# Redesigning a minibinder against 7,8-dihydroneopterin aldolase

The starting design was a helical minibinder of 86 residues, set against the folate biosynthesis enzyme 7,8-dihydroneopterin aldolase. All structures and binding outcomes here were computed by a prediction model rather than measured.

Target: MGMIRINNLRFHTFNGVLPEERRNGQQLGLDIAIKYPIETKVQHDDVHETINYAAVRNVVDEFVTTHSYKLIESLANHLLQTLLTSFPAADAINIKIRKYSVPMPGIFDDVEIEVEGTPNGK

Starting design: MSNEEKAREFMGGDFDIFLEVFRKLSRFFLPELSEEEIEEVLEEVLAEFVEAVERGRVPPDNGLNYLTTIAFFKIFEVREELRRRQ

A model of the two together, with the target as the first chain:
Amino acid sequence: MGMIRINNLRFHTFNGVLPEERRNGQQLGLDIAIKYPIETKVQHDDVHETINYAAVRNVVDEFVTTHSYKLIESLANHLLQTLLTSFPAADAINIKIRKYSVPMPGIFDDVEIEVEGTPNGK
Amino acid sequence: MSNEEKAREFMGGDFDIFLEVFRKLSRFFLPELSEEEIEEVLEEVLAEFVEAVERGRVPPDNGLNYLTTIAFFKIFEVREELRRRQ
């Protein structure tokens, strides 16, 4: 069993609870991990035998740029469902979304939300 | 047999999963195309898939991903063509 990862994919988005967040936008970082049996499915060096990470990136790009939510949890849930239905050959999909500009006191790098699902197991 | 019938015979129940994926991707990436134009895209995808099946290039246990990958490439090709017309 293998993993296909797109690490730290960056977007400037207009999501957020606060009006100034929606007006000014903010930077998000995304990690996408796709569980796939690479060792048994990719036998002929053929792009059609794997889950194409460029196609995954294109779905993520289109989704994030055409949808906005108040909560990054909502973005994560809807993106997860979109990826699960778009790539039914995946055994599982994991999404991490990081918010770097959080308006709360403290010293930290980011707030991160993680969601995971399977095509049939949820 | 039509390409759709040949693809369905090869894939069994996975063909209906593919059709759901194709419909979702087409609405998502090609929202400006008519239903008739989307059907033409689907026929081109199926024709390429059936040719690959007949040449023995499609592993029987990976048909869904193979067909979905053909669809992604075709949909992105059409999307890029539409962008050039703007």
């Amino acid at each position: 069993m293998g993993m296909i990862r797109i690490n730290n994919l960056r977007f400037h988005t207009f999501n957020g609870v606060l009006p100034e967040e929606r007006r000014n936008g903010q930077q998000l970082g995304l990690d996408i991990a796709i569980k796939y049996p690479i060792e048994t499915k990719v036998q002929h060096d053929d792009v059609h035998e794997t889950i194409n990470y460029a196609a995954v990136r294109n779905v993520v790009d289109e989704f994030v740029t055409t949808h906005s939510y108040k909560l990054i949890e909502s973005l994560a849930n809807h993106l997860l469902q979109t990826l699960l239905t778009s790539f039914p050959a995946a055994d599982a999909i994991n999404i991490k979304i990081r918010k770097y500009s959080v308006p709360m006191p403290g010293i930290f790098d980011d707030v991160e939300i993680e969601v995971e699902g399977t095509p049939n197991g949820k | 047999m039509s390409n759709e019938e040949k693809a369905r015979e090869f894939m069994g129940g996975d063909f209906d999963i593919f059709l759901e994926v194709f419909r979702k991707l087409s609405r998502f990436f090609l929202p400006e195309l008519s239903e008739e134009e989307i059907e033409e895209v689907l026929e081109e995808v199926l024709a390429e898939f059936v040719e690959a099946v007949e040449r023995g290039r499609v592993p029987p246990d990976n048909g869904l991903n193979y067909l979905t990958t053909i669809a992604f490439f075709k949909i992105f090709e059409v999307r890029e063509e539409l962008r050039r017309r703007q």

The binder rested on two helices and a loop. Along helix 2, Ile17, Val21 and Lys24 covered the target's Thr82, Thr85, Ser86 and Pro88, while Phe28 and Phe29 lay against the target helix carrying Val59 and Glu62. In the loop, Asp61 and Asn62 made polar contacts with the target's Lys41, Tyr36 and Glu49. Helix 4 placed Leu64 on the target's Pro88, gathered Asn65, Tyr66 and Thr69 around the target's His48, and set Phe72 against the target's Ala55, Val59 and Phe87.

Trial 1. For Pro59→Ser + Thr69→Ser, the model expected binding to rise. Thr69 had only leaned on the target's His48, whereas Ser69 also hydrogen-bonded to it, perhaps because losing the methyl group let the hydroxyl turn. Loop position 59 stayed at the fringe, and the binder's Asn65 gained a hydrogen bond to the target's Tyr36. Both substitutions entered the running best.

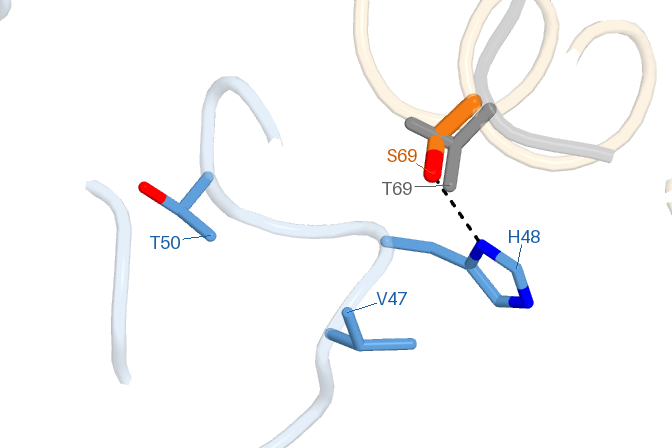
Thr69→Ser beside the target's Val47, His48 and Thr50, with the old side chain gray, the new one orange and target residues blue. Dashes in these pictures mark polar contacts in a single prediction; the text counts only contacts that most of the models share.

Trial 2. With Ile17→Leu + Val21→Ala + Lys24→Gln adopted, the target was predicted to be held more tightly. Lys24 had by now only grazed the target's Thr85. Gln24, whose amide can both donate and accept hydrogen bonds, packed there and bonded to the target's Ser86 and Thr82 backbone. Ala21 still met the target's Ser86 and Pro88 with less bulk, while Leu17 eased away from that proline. All three were carried forward.

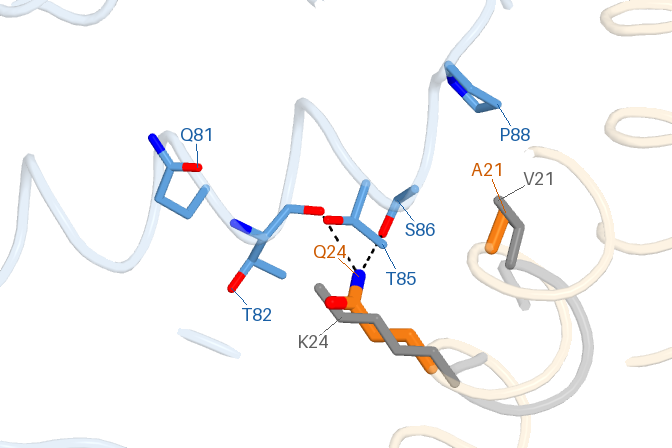
Val21→Ala and Lys24→Gln with the target's Thr82, Thr85, Ser86 and Pro88.

Trial 3. With Leu17→Lys + Ala21→Ile + Phe72→Gln, the modelled binder gripped the target worse than the running best. Phe72 had covered the target's Ala55, Val59 and Phe87, but polar Gln72 reached only the alanine, plausibly a poor match for a greasy patch. On helix 2, Lys17 found no lasting partner and Ile21 lost the target's Ser86.

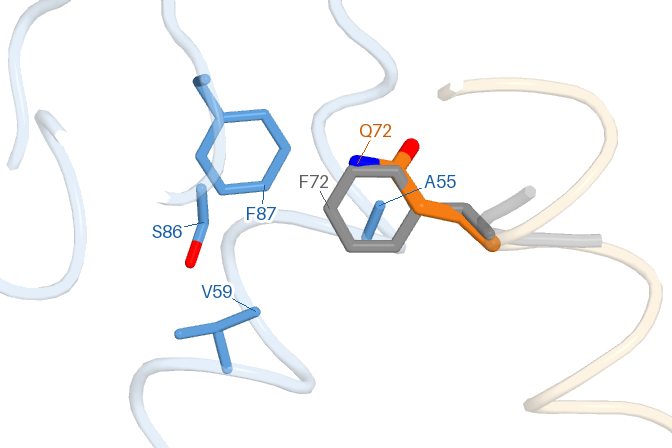
Phe72→Gln facing the target's Ala55, Val59, Ser86 and Phe87.

Trial 4. For Ala21→Val + Ser69→Asn, the model expected binding to fall. Asn69 traded serine's bond to the target's His48 side chain for bonds to the nearby backbone. Val21 kept alanine's partners, but the binder's Gln24 let go of the target's Thr82. The new hydrogen bonds apparently did not repay the losses.

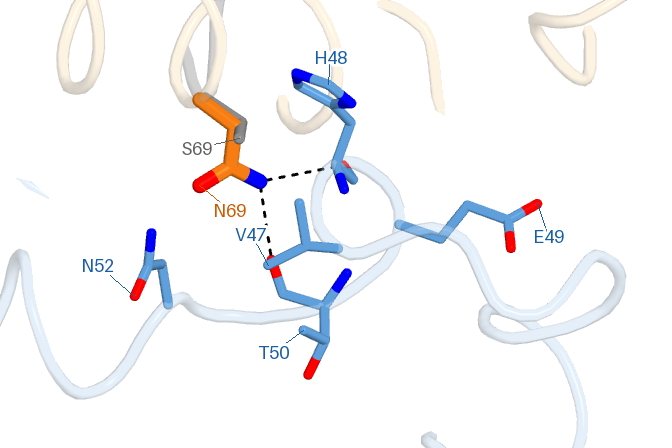
Ser69→Asn near the target's His48, Glu49 and Thr50.

Trial 5. Under Leu25→Phe + Tyr66→Phe + Ile70→Leu, the target was predicted to be held about equally tightly. Phe25 reached the target's Val59, Ser86 and Phe87, where leucine had made little contact. Phe66 kept its ring packing but lacked the hydroxyl that bonded to the target's Asp46, and Leu70 stayed on the target's His48. Gain and loss may have cancelled, and the running best stood.

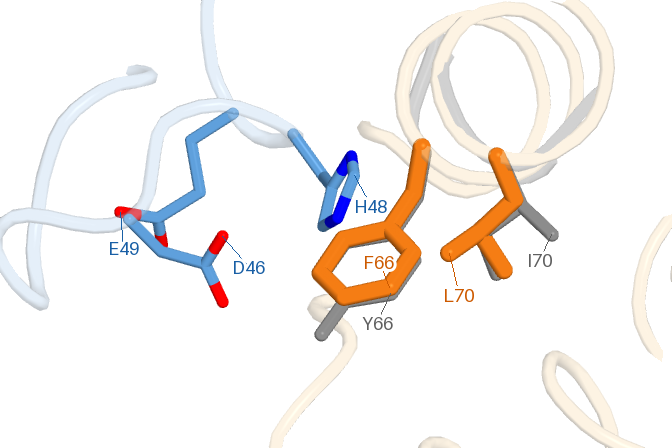
Tyr66→Phe and Ile70→Leu by the target's Asp46, His48 and Glu49.

Trial 6. With Asp61→Ser + Phe73→Leu, the computed grip was about the same. Ser61 preserved the hydrogen bond to the target's Lys41, which came from the binder's backbone. Leu73 gave up most of phenylalanine's packing on the target's Val47 and His48, suggesting that the ring was dispensable. The pair was not kept.

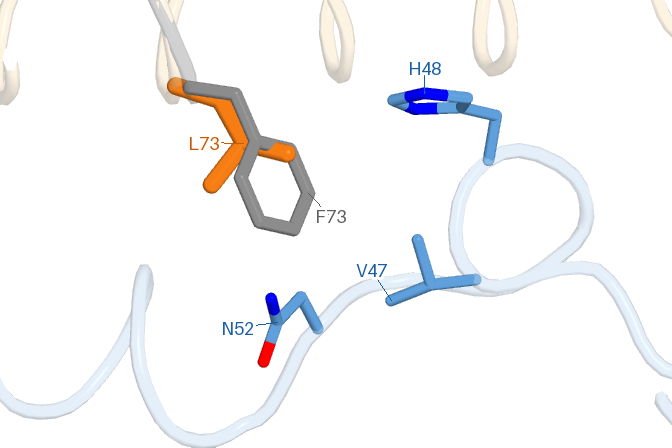
Phe73→Leu alongside the target's Val47, His48 and Asn52.

Trial 7. For Gln24→Leu + Leu64→Ser, the model expected binding to fall sharply. Leu24 still lay against the target's Thr82 and Thr85 but could not make glutamine's hydrogen bonds. Small, polar Ser64 lost nearly all of leucine's contact with the target's Pro88 and Ala89. Either loss could have driven the drop.

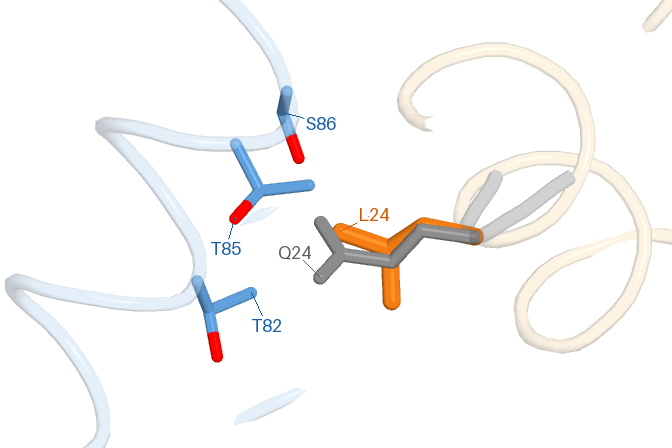
Gln24→Leu next to the target's Thr82, Thr85 and Ser86.

Trial 8. With Ser59→Asn + Asn65→Val in place, the predicted hold on the target was roughly unchanged. Position 59 remained peripheral. Val65 surrendered hydrogen bonds to the backbone of the target's His48 and Thr50 but added packing against its Glu49 and Thr50, which may have compensated. The running best stayed as it was.

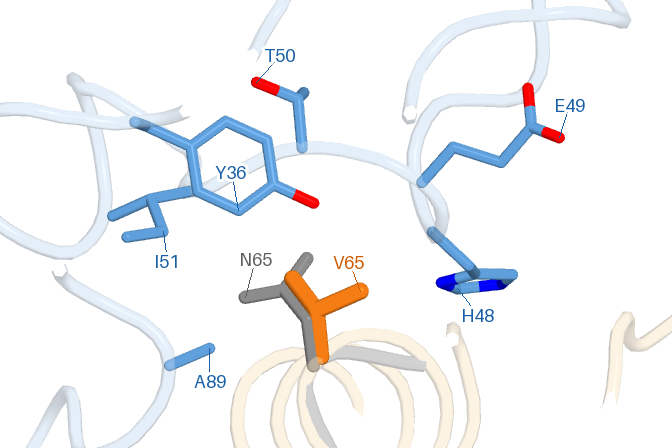
Asn65→Val among the target's Tyr36, His48, Glu49, Thr50 and Ala89.

Trial 9. With Glu20→Thr + Phe28→Trp + Leu64→Lys, the modelled binder gripped far worse. Thr20 drew back from the target's Thr85, and Trp28 exchanged the target's His67 for its Thr82. Lys64 kept leucine's partners and even bonded to the backbone of the target's Pro88, but placing a charge on that nonpolar spot may have been costly.

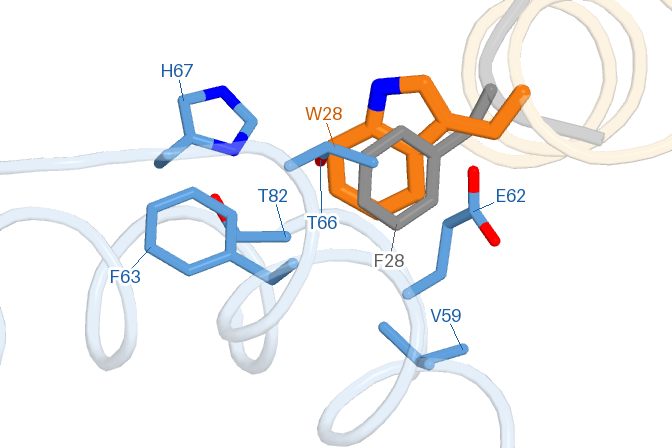
Phe28→Trp with the target's Val59, Glu62, Phe63, His67 and Thr82.

Trial 10. For Leu64→Tyr + Phe72→Tyr, the model expected a steep fall in binding. Both original helix 4 residues had rested on nonpolar parts of the target. The variant could not be placed reliably, so there were no trustworthy new contacts to explain the result.

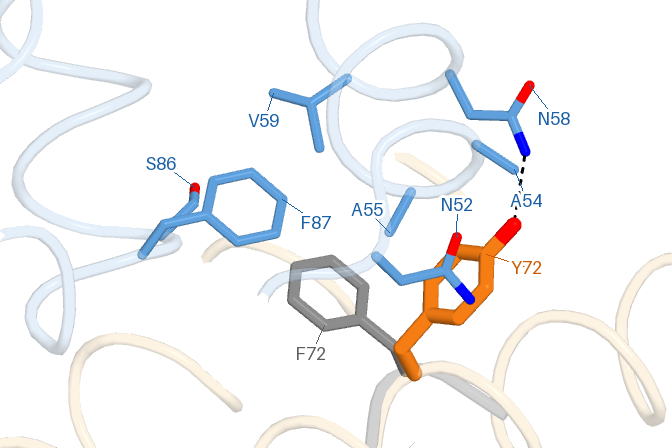
Phe72→Tyr and the target's Ala55, Val59, Ser86 and Phe87.

Trial 11. Were Phe29→Tyr + Ser69→Asn adopted, the target was expected to be held more weakly. Tyr29 added hydrogen bonds to the backbone of the target's Asn58 and Val59, where phenylalanine had simply packed. Asn69 again bonded to the backbone of the target's His48, while the binder's Asn65 lost its own bond there, so the two asparagines may have competed.

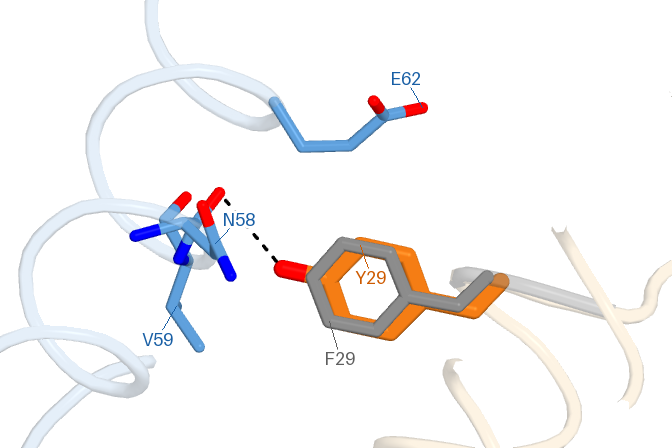
Phe29→Tyr against the target's Asn58, Val59 and Glu62.

Trial 12. With Asn62→Leu + Tyr66→Leu, the predicted grip weakened. In the loop, Leu62 offered only packing where asparagine had hydrogen-bonded to the target's Tyr36 and Glu49 backbone. Leu66 kept the target's His48 but lost its Asp46. This polar stretch seemed poorly served by a pair of leucines.

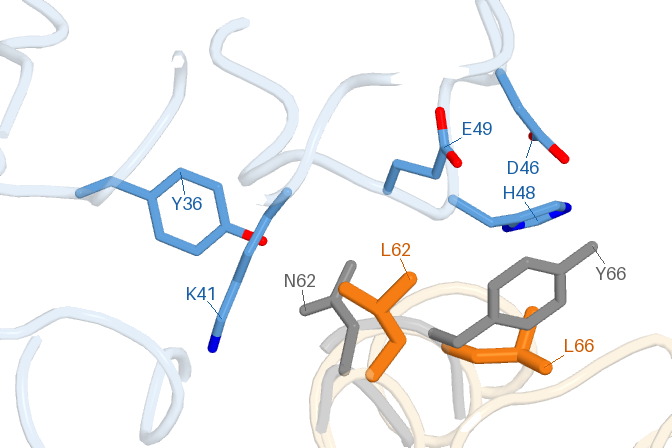
Asn62→Leu and Tyr66→Leu near the target's Tyr36, Lys41, Asp46, His48 and Glu49.

Trial 13. For Glu20→Trp + Gln24→Ile, the model expected binding to decline. Despite its size, Trp20 only brushed the target's Thr85, on which glutamate had rested. Ile24 touched that threonine but lost the bonds to the target's Thr82 and Ser86, again suggesting that this site preferred an amide.

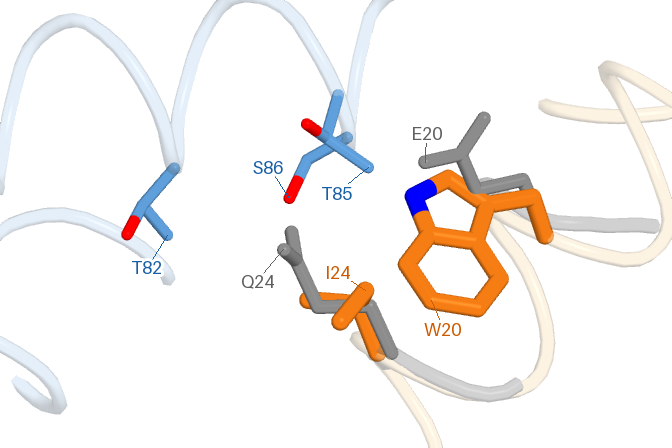
Gln24→Ile and Glu20→Trp by the target's Thr82, Thr85 and Ser86.

Trial 14. Given Gln24→Met + Ile70→Leu + Phe72→Val, the target was predicted to be held more loosely. Met24 reproduced glutamine's packing without its hydrogen bonds, and Leu70 remained on the target's His48. Val72 appeared too short to span the hydrophobic patch, keeping the target's Ala55 but losing its Val59 and Phe87.

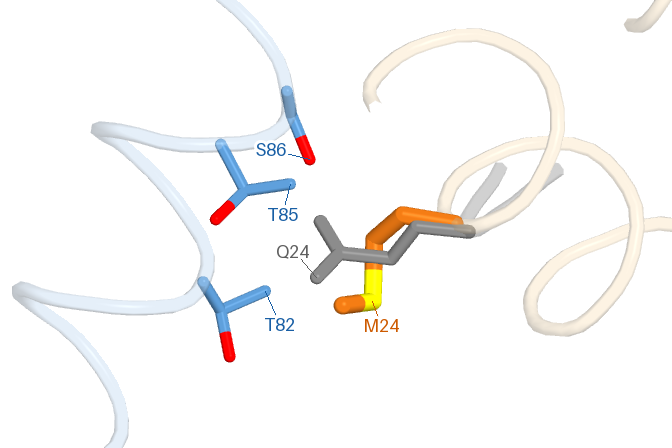
Gln24→Met beside the target's Thr82, Thr85 and Ser86.

Trial 15. With Phe28→Met + Phe73→Leu, the modelled binder gripped the target better. Met28 kept the target's Val59 and Glu62 while releasing its Phe63 and His67, and Leu73 kept the target's His48 but not its Val47. These reduced contacts did not explain the gain, though slimmer side chains may have let the helices settle more comfortably. Both substitutions joined the running best.

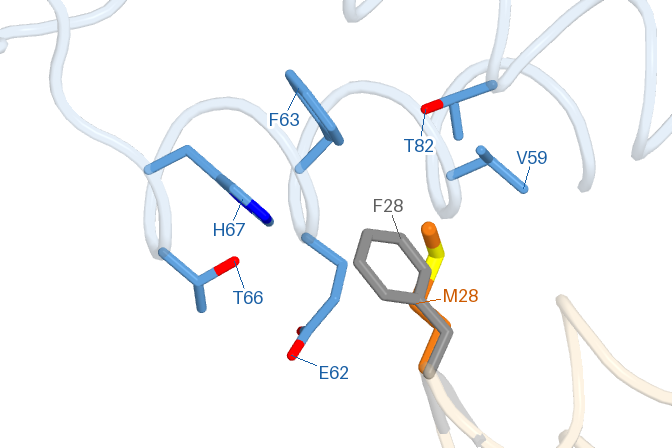
Phe28→Met facing the target's Val59, Glu62, Phe63 and His67.

Trial 16. For Asn65→Leu + Ser69→Lys, the model expected binding to drop far below the new running best. Both side chains still touched the target's stretch from His48 to Ile51, but neither hydrogen-bonded to it as before. Since Val65 had been tolerated in trial 8, the trouble may have been extra bulk, lysine's charge or losing both polar anchors at once.

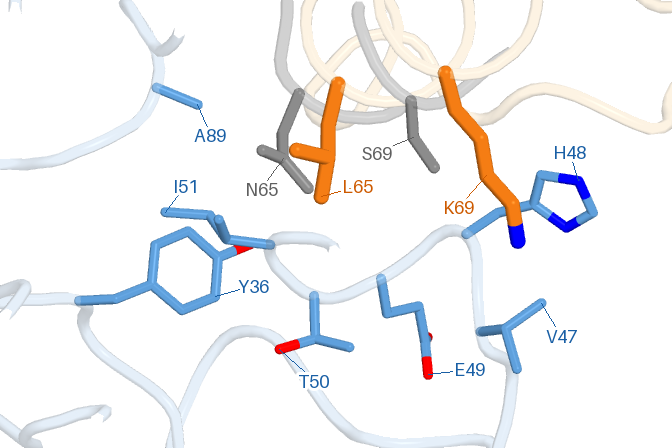
Asn65→Leu and Ser69→Lys with the target's His48, Glu49, Thr50 and Ile51.

Trial 17. With Ala21→Val + Leu73→His adopted, the target was predicted to be held much more weakly. His73 added packing on the target's Val47 and a hydrogen bond to its Asn52, and Val21 kept alanine's partners. Elsewhere, the binder's Gln24, Leu64 and Phe72 each lost some packing, hinting at a shifted fit, though the contacts hardly accounted for so large a drop.

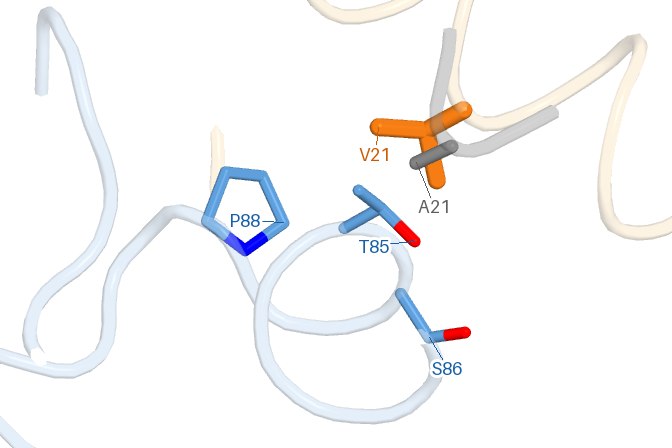
Ala21→Val next to the target's Thr85, Ser86 and Pro88.

Trial 18. With Ala21→Leu + Tyr66→Ser, the computed grip was far worse. Ser66 lost the target's Asp46 and scarcely reached its His48. Leu21 stayed on the target's Ser86 and Pro88, but the binder's Gln24 came off the target's Thr82. That had happened with every enlargement of Ala21, as though bulk there propped up helix 2.

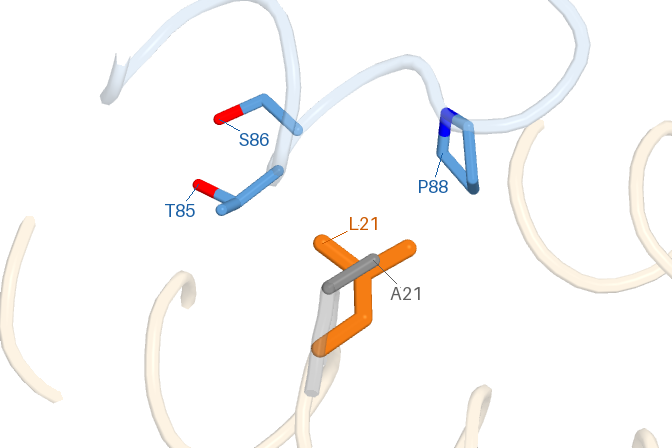
Ala21→Leu against the target's Thr85, Ser86 and Pro88.

Trial 19. For Leu25→Ile + Phe29→Val + Phe72→Tyr, the model expected binding to fall. Ile25 made firmer contact with the target's Val59 and Ser86, and Tyr72 left the target's Asn58 to reach its Phe87 and bond to its Ser86 backbone. Val29, however, abandoned almost all of phenylalanine's cover of the target's Asn58, Val59 and Glu62, which may have outweighed those additions.

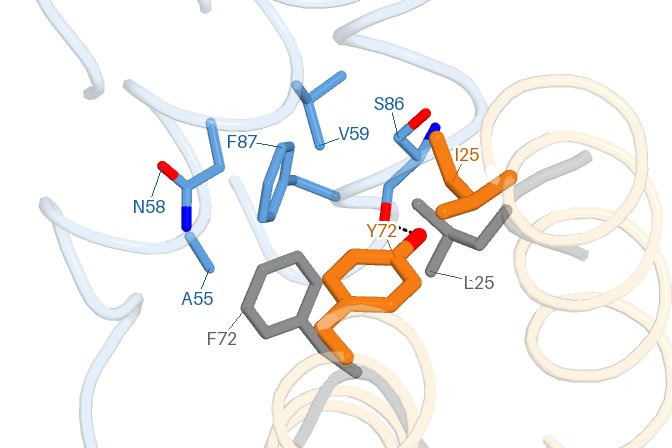
Phe72→Tyr and Leu25→Ile among the target's Ala55, Asn58, Val59, Ser86 and Phe87.

The best design overall came from trial 15 and carried Ile17→Leu + Val21→Ala + Lys24→Gln + Phe28→Met + Pro59→Ser + Thr69→Ser + Phe73→Leu. It was predicted to bind far better than the start, with a confidently modelled interface.

Final design: MSNEEKAREFMGGDFDLFLEAFRQLSRMFLPELSEEEIEEVLEEVLAEFVEAVERGRVSPDNGLNYLTSIAFLKIFEVREELRRRQ

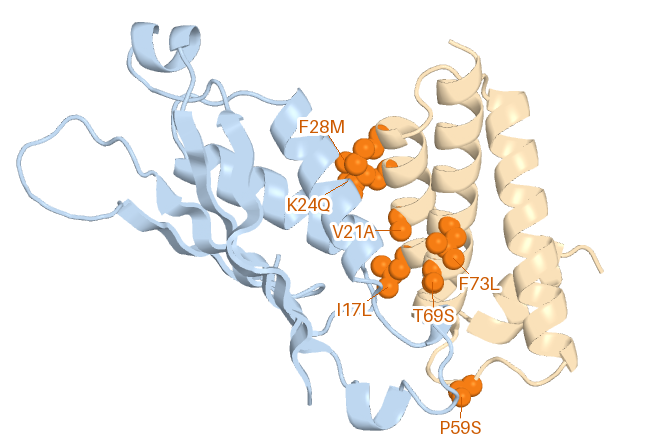
The final complex, with the target pale blue, the binder pale orange and side chains that differ from the start as orange spheres.

Because substitutions always came in groups, what this target wanted at each position remained an inference. On binder helix 2, the predictions favored a small Ala21 against the target's Ser86 and Pro88, and a hydrogen-bonding Gln24 by the target's Thr82 and Ser86. Flexible Met28 and aromatic Phe29 suited the surface around the target's Val59 and Glu62.

In the binder's loop and helix 4, they favored polar Asn62, an aromatic ring at 66 and a small hydroxyl at 69 for the region around the target's His48. Hydrophobic Leu64 and Phe72 covered the target's Pro88 and Ala55 respectively, while binder position 73 needed no ring. The predictions argued against enlarging binder residues 21 or 69, making 24 hydrophobic, removing the ring at 29 or 66, shrinking 72, or putting polar groups at 29, 64 or 72. Added hydrogen bonds often accompanied weaker predicted binding, so preserving the fit of these anchors looked more valuable than collecting new contacts.